# Shaping an Antibody Surface for a Bacterial BRCT Domain

## An aspartate between two chains

One aspartate on this target is approached by both chains of the antibody at once, by an arginine of the heavy chain and a lysine of the light chain. The target is the BRCT domain of the DNA ligase from *Idiomarina loihiensis*.

Target sequence: VQSDRLSGNTYVITGTLSTMTRDEAKSALEALGAKVASSVSKKTTALVAGENAGSKLTKAQSLGLDILDENALAELLSD

Starting antibody, VH and VL: VH: QVQLVQSGSELKKPGASVKVSCKASGYTIAKYLMNWVRQAPGQGLEWMGWILARFGRTTYAQGFTGRFVFSLDTSVSTAYLQISSLKAEDTAVYYCARFSAKRDPETKRYVPKAVWGQGTTVTVSS VL: DIQMTQSPSTLSASVGDRVTITCRASQSIVNLLAWYQQKPGKAPKLLIYKASSLKSGVPSRFSGSGSGTEFTLTISSLQPDDFATYYCQQYLGSPITFGQGTKLEIK

Backbone model:
Amino acid sequence: VQSDRLSGNTYVITGTLSTMTRDEAKSALEALGAKVASSVSKKTTALVAGENAGSKLTKAQSLGLDILDENALAELLSD
Amino acid sequence: QVQLVQSGSELKKPGASVKVSCKASGYTIAKYLMNWVRQAPGQGLEWMGWILARFGRTTYAQGFTGRFVFSLDTSVSTAYLQISSLKAEDTAVYYCARFSAKRDPETKRYVPKAVWGQGTTVTVSS
Amino acid sequence: DIQMTQSPSTLSASVGDRVTITCRASQSIVNLLAWYQQKPGKAPKLLIYKASSLKSGVPSRFSGSGSGTEFTLTISSLQPDDFATYYCQQYLGSPITFGQGTKLEIK
Repeated sequence: VQSDRLSGNTYVITGTLSTMTRDEAKSALEALGAKVASSVSKKTTALVAGENAGSKLTKAQSLGLDILDENALAELLSD
Repeated sequence: QVQLVQSGSELKKPGASVKVSCKASGYTIAKYLMNWVRQAPGQGLEWMGWILARFGRTTYAQGFTGRFVFSLDTSVSTAYLQISSLKAEDTAVYYCARFSAKRDPETKRYVPKAVWGQGTTVTVSS
Repeated sequence: DIQMTQSPSTLSASVGDRVTITCRASQSIVNLLAWYQQKPGKAPKLLIYKASSLKSGVPSRFSGSGSGTEFTLTISSLQPDDFATYYCQQYLGSPITFGQGTKLEIK
């Protein structure tokens, strides 16, 4: 069952998540109507950061974007 | 309102086992991360790991990968920490915690929240 | 793993003093840093998140600053209720780690 709760939002996932796989996170976000992109831009709603997030974290910080840790991701997916 | 209520203090001998409970109210326990944190007497806070039942994942911090087991019973909305083969150095207060975040509808920003259990003192002495 | 180093370990101060506690991360955590207050026998209480954002209900004499690897908690005019132990916590990634704590004592 698809929802539109996150419609209009774009997320980028970087680093390694311990609570779910990248594919699980992507599928869950898309099931709620979100887009999951490979690169960070000014249109990105938030960066989902796992362990060893790298250069995408730096770019998201420079653009002033929200950074969501794994606790925040679990909250986002759950309502 | 979200609450975490833990079981009472335990006095144990070395070699025994203990099972600390953490009953959650005000939310669906399986959908959110449950964190466990240890605090030895006079010491700081030490993250032990977390469990997320939704995706079937449990993560233990280094040093907690043997005798420590996290579990959930969703039918009674309760998380558990079991410690086997208790040692004197396991003497500590053990906390369950939910490090949640909510989207503020006005600002559209994620606002972290933290809900902690009251702590369970486990004392291991001969 | 991201190490959090807090200083000082103990701080003696009087009511009305301005106090500053610092926290250093071993690598950048952006602004994903929280400050907690803990009183004896009680669970930690969240004061500040995202390095500088004050949790609702926390007195405005508390403030946080910093980004990257260097962070501070400031209490602008110390009150009797503020004598406690303070912890920083990084929450960017697993394992979640805390500073070792700063005990704020009455002088």

The aspartate is Asp66. In the starting design it forms salt bridges with VH Arg109 and VL Lys50, and VH Tyr110 lies against it. Acidic residues recur across the site, with Glu24, Glu51, Glu70 and Glu75 all close to the antibody, while Leu57, Ile67 and Leu68 offer greasy patches between them.

Binder residues are tagged VH or VL, and untagged residues belong to the target. Numbers simply count along each chain shown. Every structure and effect below is computed: plausible, but not tested by experiment. Each variant is compared with the parent, the best design so far.

## CDR-H2, CDR-H3 and the tip of CDR-L3

The first variant pairs VH R57K with VL L92N. In the parent, VH Arg57 rests against Thr19 and forms a salt bridge with Glu24, while VL Leu92 sits on Leu57. If we introduce R57K and L92N together, what we will likely see is much looser predicted binding, so the parent stays. Lys57 still covers Thr19, but the salt bridge is gone, and Asn92 only grazes Ala49, Gly50 and Leu57. A polar side chain probably suits that greasy spot poorly, though the pair cannot be separated.

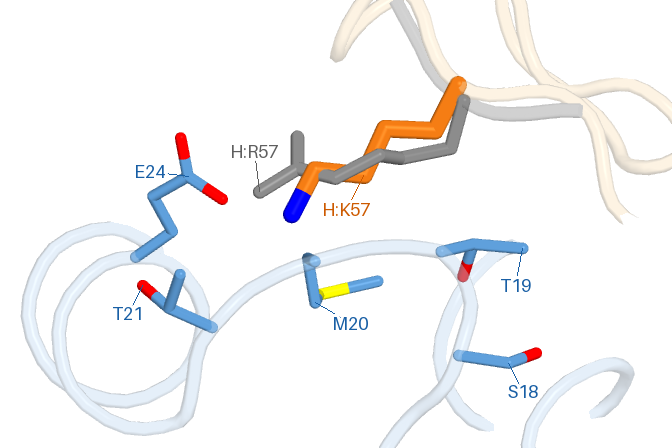
VH R57K beside Ser18, Thr19, Met20, Thr21 and Glu24, with the old side chain in gray, the new one in orange and the target in blue. In every panel, a dashed line is a polar contact in that particular model; only those that persist from model to model count as bonds in the text.

The next variant combines VH F99G, VH Y110N and VL L92N. Phe99 covers Asn71, Tyr110 spans Asp66, Leu68 and Leu76, and VL Leu92 again meets Leu57. This trio is likely a severe setback, and the parent is kept. The model cannot place the new residues reliably, so there are no new contacts to interpret. Losing two aromatic rings and a leucine may simply leave too little surface to hold the partners together.

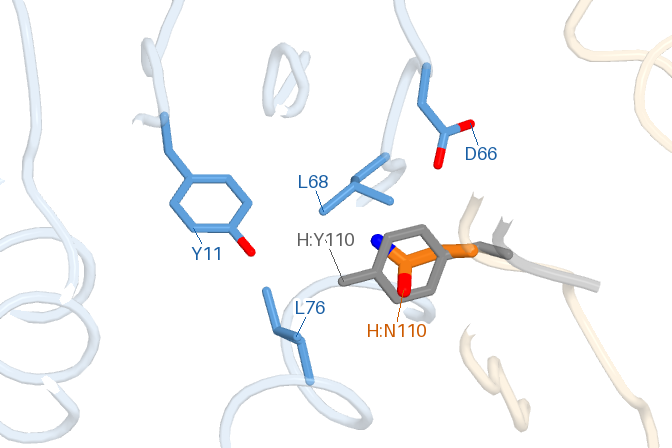
VH Y110N near Tyr11, Asp66, Leu68 and Leu76.

VL S94H changes a small residue that lies only at the margin of Ser18 and Glu51. Flagging S94H — probably indistinguishable from the parent, which remains in place. His94 rests on Ser18 and Glu51 and hydrogen-bonds to Glu51 and Glu70. Elsewhere, three hydrogen bonds disappear: VH Arg54 to Ser78, VH Arg109 to the backbone of Gly64, and VL Ser67 to Gln61. Those losses may cancel the local gain.

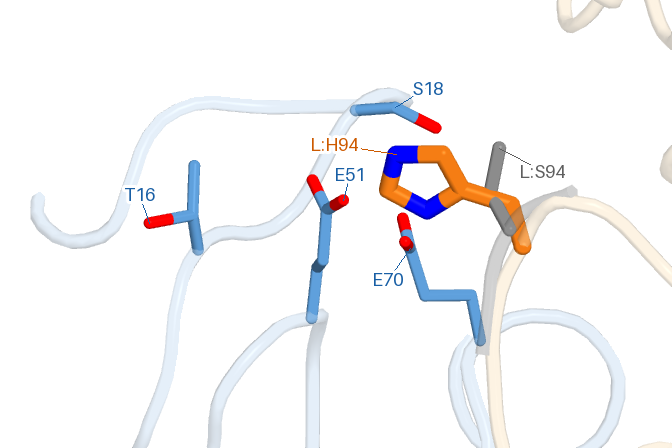
VL S94H with Thr16, Ser18, Glu51 and Glu70.

## The floor under CDR-H1 and CDR-H2

Here VH L33V and VH L52F arrive together. Leu33 touches Thr19, Glu70 and Asn71, and Leu52 touches Thr19 alone. If we introduce both, what we will likely see is tighter predicted binding, and this variant becomes the parent. Val33 keeps only Asn71, whereas Phe52 reaches Thr19, Met20 and Ala74. The broader aromatic surface is a reasonable explanation, but neither mutation is tested alone.

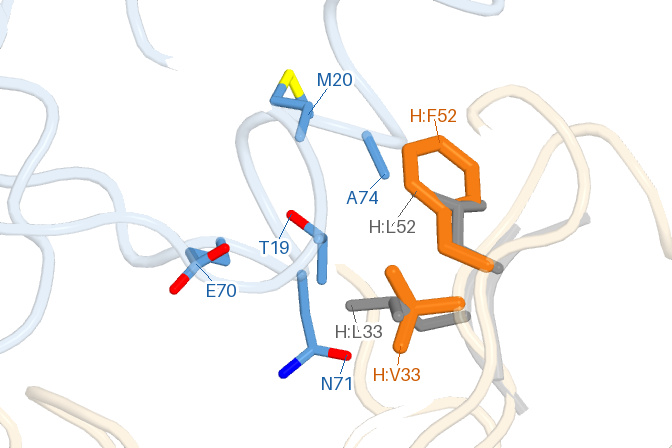
VH L33V and L52F over Thr19, Met20, Glu70, Asn71 and Ala74.

The next variant carries VH R54G, VH R109P and VL S94D. Arg54 hydrogen-bonds to the backbone of Leu77. Arg109 does the same with Gly64 and also forms its salt bridge with Asp66, while VL Ser94 leans on Glu51. The combination is likely a setback, so the parent is unchanged. Gly54 has no lasting contact and Pro109 hardly meets Asp66. Asp94 gains a hydrogen bond to Ser18 but brings a negative charge close to Glu51. Removing two positive charges and adding a negative one probably suits an acidic surface badly, even though VH Ser100 and the backbone of VH Ala101 gain hydrogen bonds to Glu75.

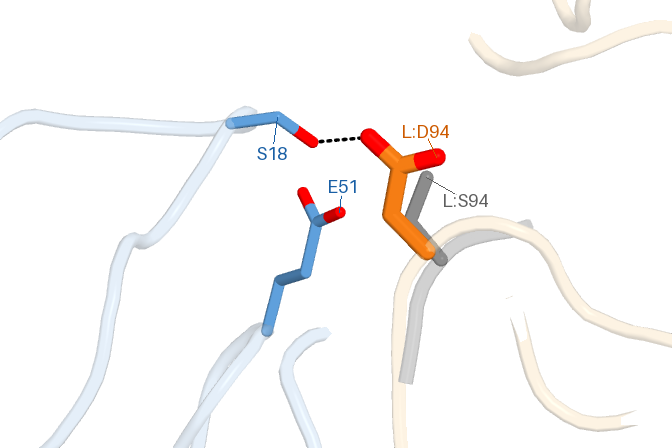
VL S94D facing Ser18 and Glu51.

VH R54Q comes with VH T59K. Arg54 still bonds to the backbone of Leu77, and Thr59 both hydrogen-bonds to Ser18 and rests on it. Flagging R54Q with T59K — probably much looser than the parent, which stays. Gln54 is left with a faint contact to Ser78. Lys59 forms a salt bridge with Glu51, but neighboring VH Trp50 loses its hydrogen bond to Ser18 and its contacts with Glu70 and Asn71. The new charge pair may not repay that disturbance.

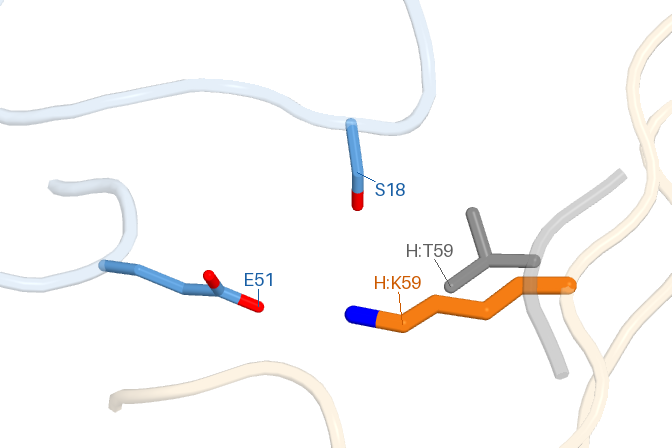
VH T59K between Ser18 and Glu51.

VH W50G tests that tryptophan by itself. Trp50 hydrogen-bonds to Ser18 and covers Thr19, Glu70 and Asn71. If we introduce W50G, what we will likely see is looser predicted binding, and the parent holds. Gly50 makes no lasting contact. Nearby, VH Val33 and VH Asn35 lose their contacts with Asn71, and VH Phe52 leaves Met20. The likely cause is the large surface given up with the ring, since glycine has no side chain to replace it.

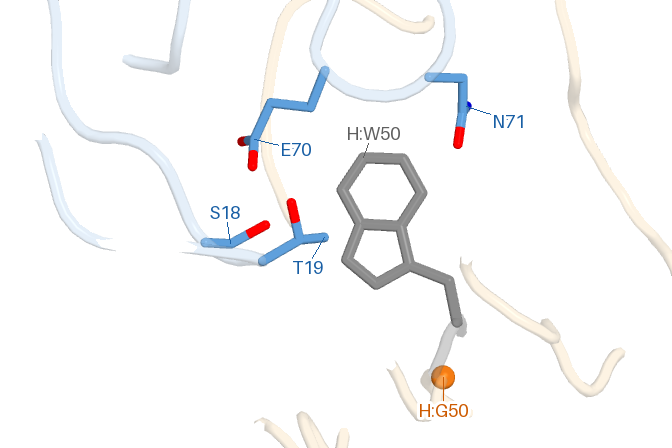
VH W50G at Ser18, Thr19, Glu70 and Asn71.

## CDR-L1 and the outer edge of CDR-H1

VL L32N replaces a leucine that rests on Ile67. L32N is likely an improvement, and it becomes the parent. Asn32 hydrogen-bonds to the backbone of Ile67, at the cost of the bond between VL Ser67 and Gln61. The polar side chain probably helps by satisfying exposed backbone that leucine cannot.

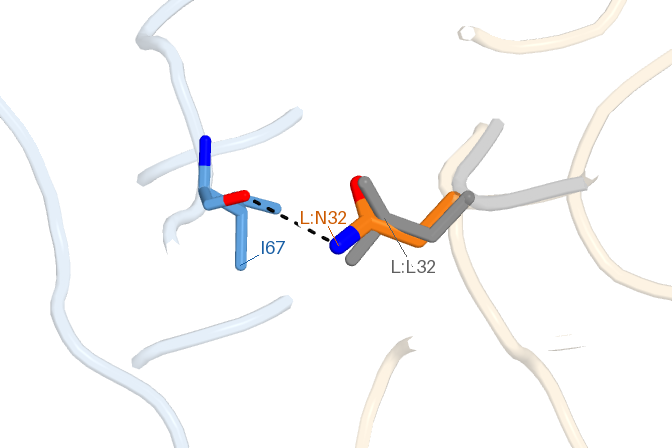
VL L32N beside Ile67.

VH I29R alters a residue with no lasting target contact. Flagging I29R — probably indistinguishable from the parent, which stays. Arg29 only skims Asp79. VH Val33 and VH Trp50 pick up Ala74, and Val33 also meets Glu75, but VH Lys31 loses its backbone hydrogen bond to Ser78 and VH Tyr32 leaves Glu75. The exchange looks roughly even.

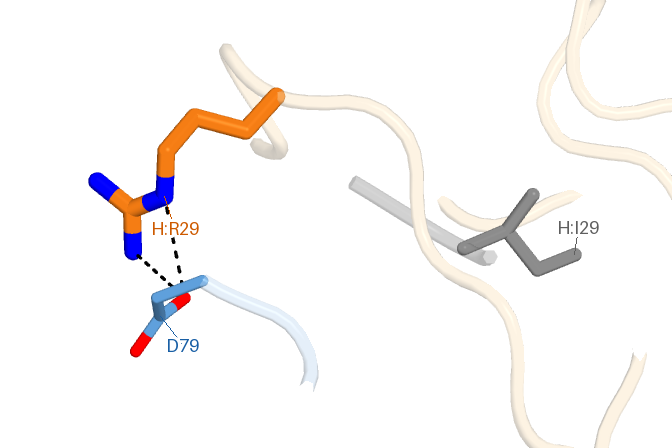
VH I29R near Asp79, with the old binder laid onto the new pose.

The same I29R now joins VH S100F and VH A101S. Ser100 lies on Glu75 and Ala101 on Ala72. If we introduce all three, what we will likely see is steady predicted binding, with no change of parent. Arg29 settles against Asp79, Phe100 stays on Glu75, and Ser101 has only light contact with Leu68 and Ala72. The added ring reaches no new target residue, which may be why its size brings no visible benefit.

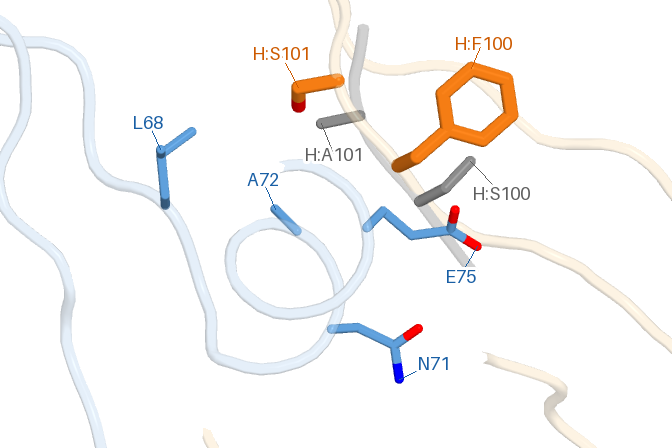
VH S100F and A101S near Leu68, Asn71, Ala72 and Glu75.

I29R next appears with VL N31Y, whose asparagine has no lasting contact. The pair is likely a wash, and the parent remains. Tyr31 hydrogen-bonds to the backbone of Leu65 and covers Ile67, while Arg29 rests on Asp79. The contacts do not explain why these additions count for so little.

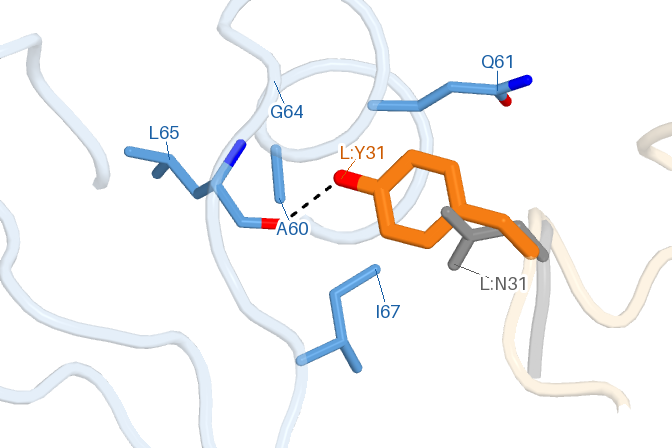
VL N31Y among Ala60, Gln61, Gly64, Leu65 and Ile67.

Another variant unites VH K31L, VH K108N and VL N32F. Lys31 lies on Ser78 and bonds to it through its backbone, Lys108 is at the fringe of Asp66, and VL Asn32 holds the backbone of Ile67. Flagging this trio — probably much looser than the parent, which is retained. Leu31 keeps the backbone bond, Asn108 touches nothing steadily, and Phe32 covers Ile67 without the hydrogen bond. VH Arg109 and VL Lys50 both lose their salt bridges with Asp66. Weaker charge pairing is the likeliest reason, but the three changes cannot be ranked.

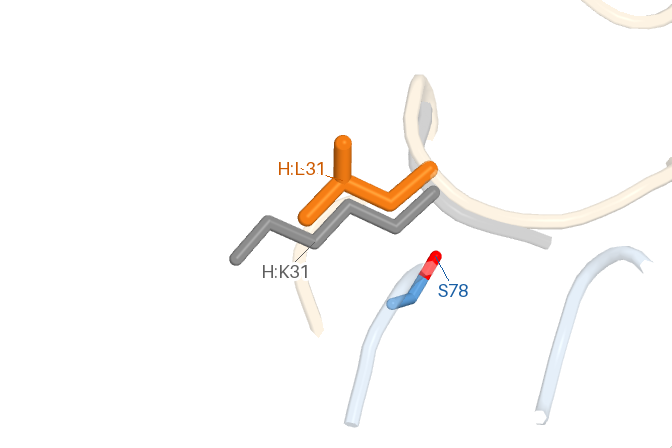
VH K31L at Ser78.

VL N31Y also stands alone, again replacing an asparagine without a lasting contact. If we introduce N31Y, what we will likely see is steady predicted binding, so the parent stands. Tyr31 hydrogen-bonds to the backbone of Leu65, a gain apparently too small to register.

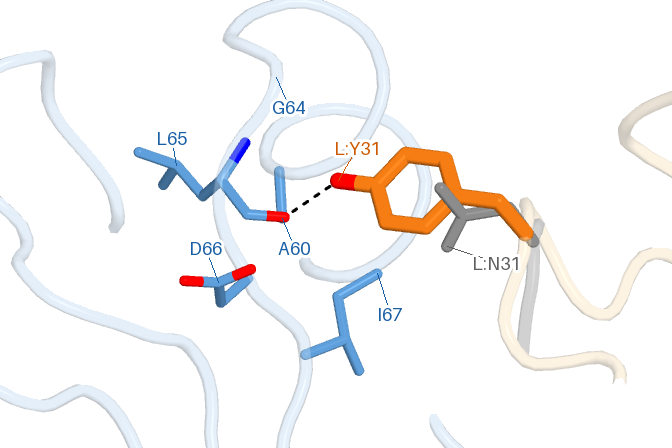
VL N31Y near Ala60, Gly64, Leu65, Asp66 and Ile67.

VH I29R and VL N31Y return with VL P95Y. The first two positions lack lasting contacts in the parent, and Pro95 merely brushes Glu51. This trio is likely an improvement and becomes the parent. Tyr95 lies against Glu51 and bonds to it through its backbone, Tyr31 covers Gln61 and Ile67, and Arg29 only skims Ser78. Because I29R with N31Y is predicted to be neutral on the same parent, P95Y appears to make the difference in this setting, perhaps through its larger contact surface.

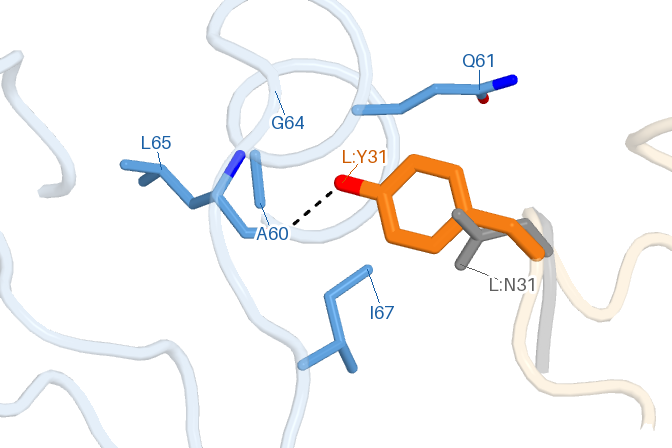
VL N31Y beside Ala60, Gln61, Gly64, Leu65 and Ile67.

## Tyr110 and the loops around it

VH R54K, VH Y110F and VL G93A form the next variant. Arg54 now lies only at the edge of Ala28 and Leu77. Tyr110 hydrogen-bonds to Tyr11, covers Ala46, Asp66 and Leu68, and bonds to Asp66 through its backbone. Gly93 makes backbone-to-backbone bonds with Ala49 and Glu70. Flagging the trio — probably indistinguishable from the parent, which is kept. Phe110 loses the bond to Tyr11 but retains its other contacts, Lys54 stays marginal, and Ala93 keeps only the Glu70 bond while touching Gly50 and Glu51. The preserved aromatic surface may account for the small effect.

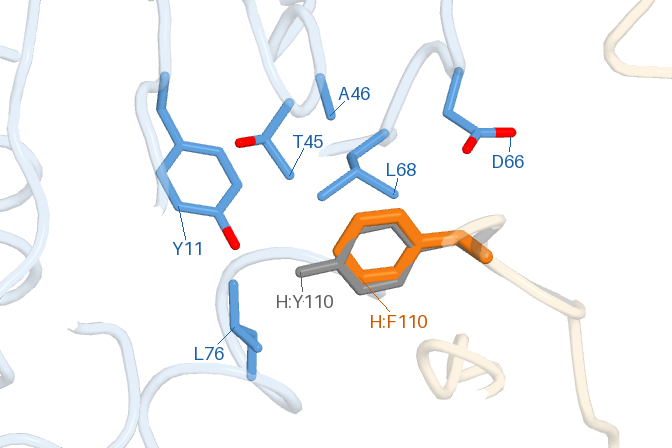
VH Y110F with Tyr11, Thr45, Ala46, Asp66, Leu68 and Leu76.

The best design overall is therefore the parent carrying VH I29R, L33V and L52F with VL N31Y, L32N and P95Y. It is predicted to bind far better than the starting antibody.

Final antibody, VH and VL: VH: QVQLVQSGSELKKPGASVKVSCKASGYTRAKYVMNWVRQAPGQGLEWMGWIFARFGRTTYAQGFTGRFVFSLDTSVSTAYLQISSLKAEDTAVYYCARFSAKRDPETKRYVPKAVWGQGTTVTVSS VL: DIQMTQSPSTLSASVGDRVTITCRASQSIVYNLAWYQQKPGKAPKLLIYKASSLKSGVPSRFSGSGSGTEFTLTISSLQPDDFATYYCQQYLGSYITFGQGTKLEIK

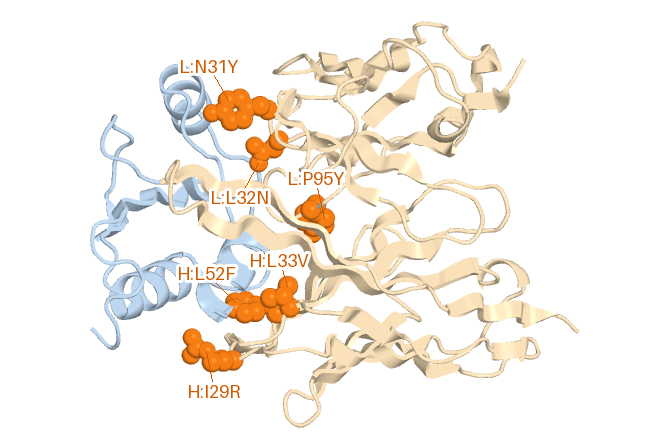
The whole final complex, target pale blue and binder pale orange, with the side chains that differ from the start as orange spheres.

## What this target wants from a binder

The predictions favor a broad aromatic floor in the heavy chain. Trp50 has the clearest support, since its loss alone weakens the modelled complex. Phe52 fits the same picture, though it arrives with L33V. At VH 110 an aromatic ring seems to matter more than its hydroxyl, a tentative reading because both changes there come in groups.

Around that floor, the acidic residues favor positive partners: VH Arg57 for Glu24, and VH Arg109 with VL Lys50 for Asp66. The variants that lose these salt bridges are all predicted to fare worse, but always with other mutations present.

In the light chain, position 32 favors asparagine, which can hold the backbone of Ile67; leucine is predicted to be weaker, and phenylalanine appears only in a losing group. Position 95 favors tyrosine over proline against Glu51. Leucine at 92 suits Leu57, and asparagine there appears only in losing company. VH 29 and VL 31 tolerate change but offer little alone.

What the predictions advise against is hollowing out VH 50, stripping positive charge from around Asp66, and, more tentatively, placing a negative charge beside Glu51. They also caution that a new salt bridge, like that of VH Lys59, need not improve the predicted affinity when the neighboring contacts shift.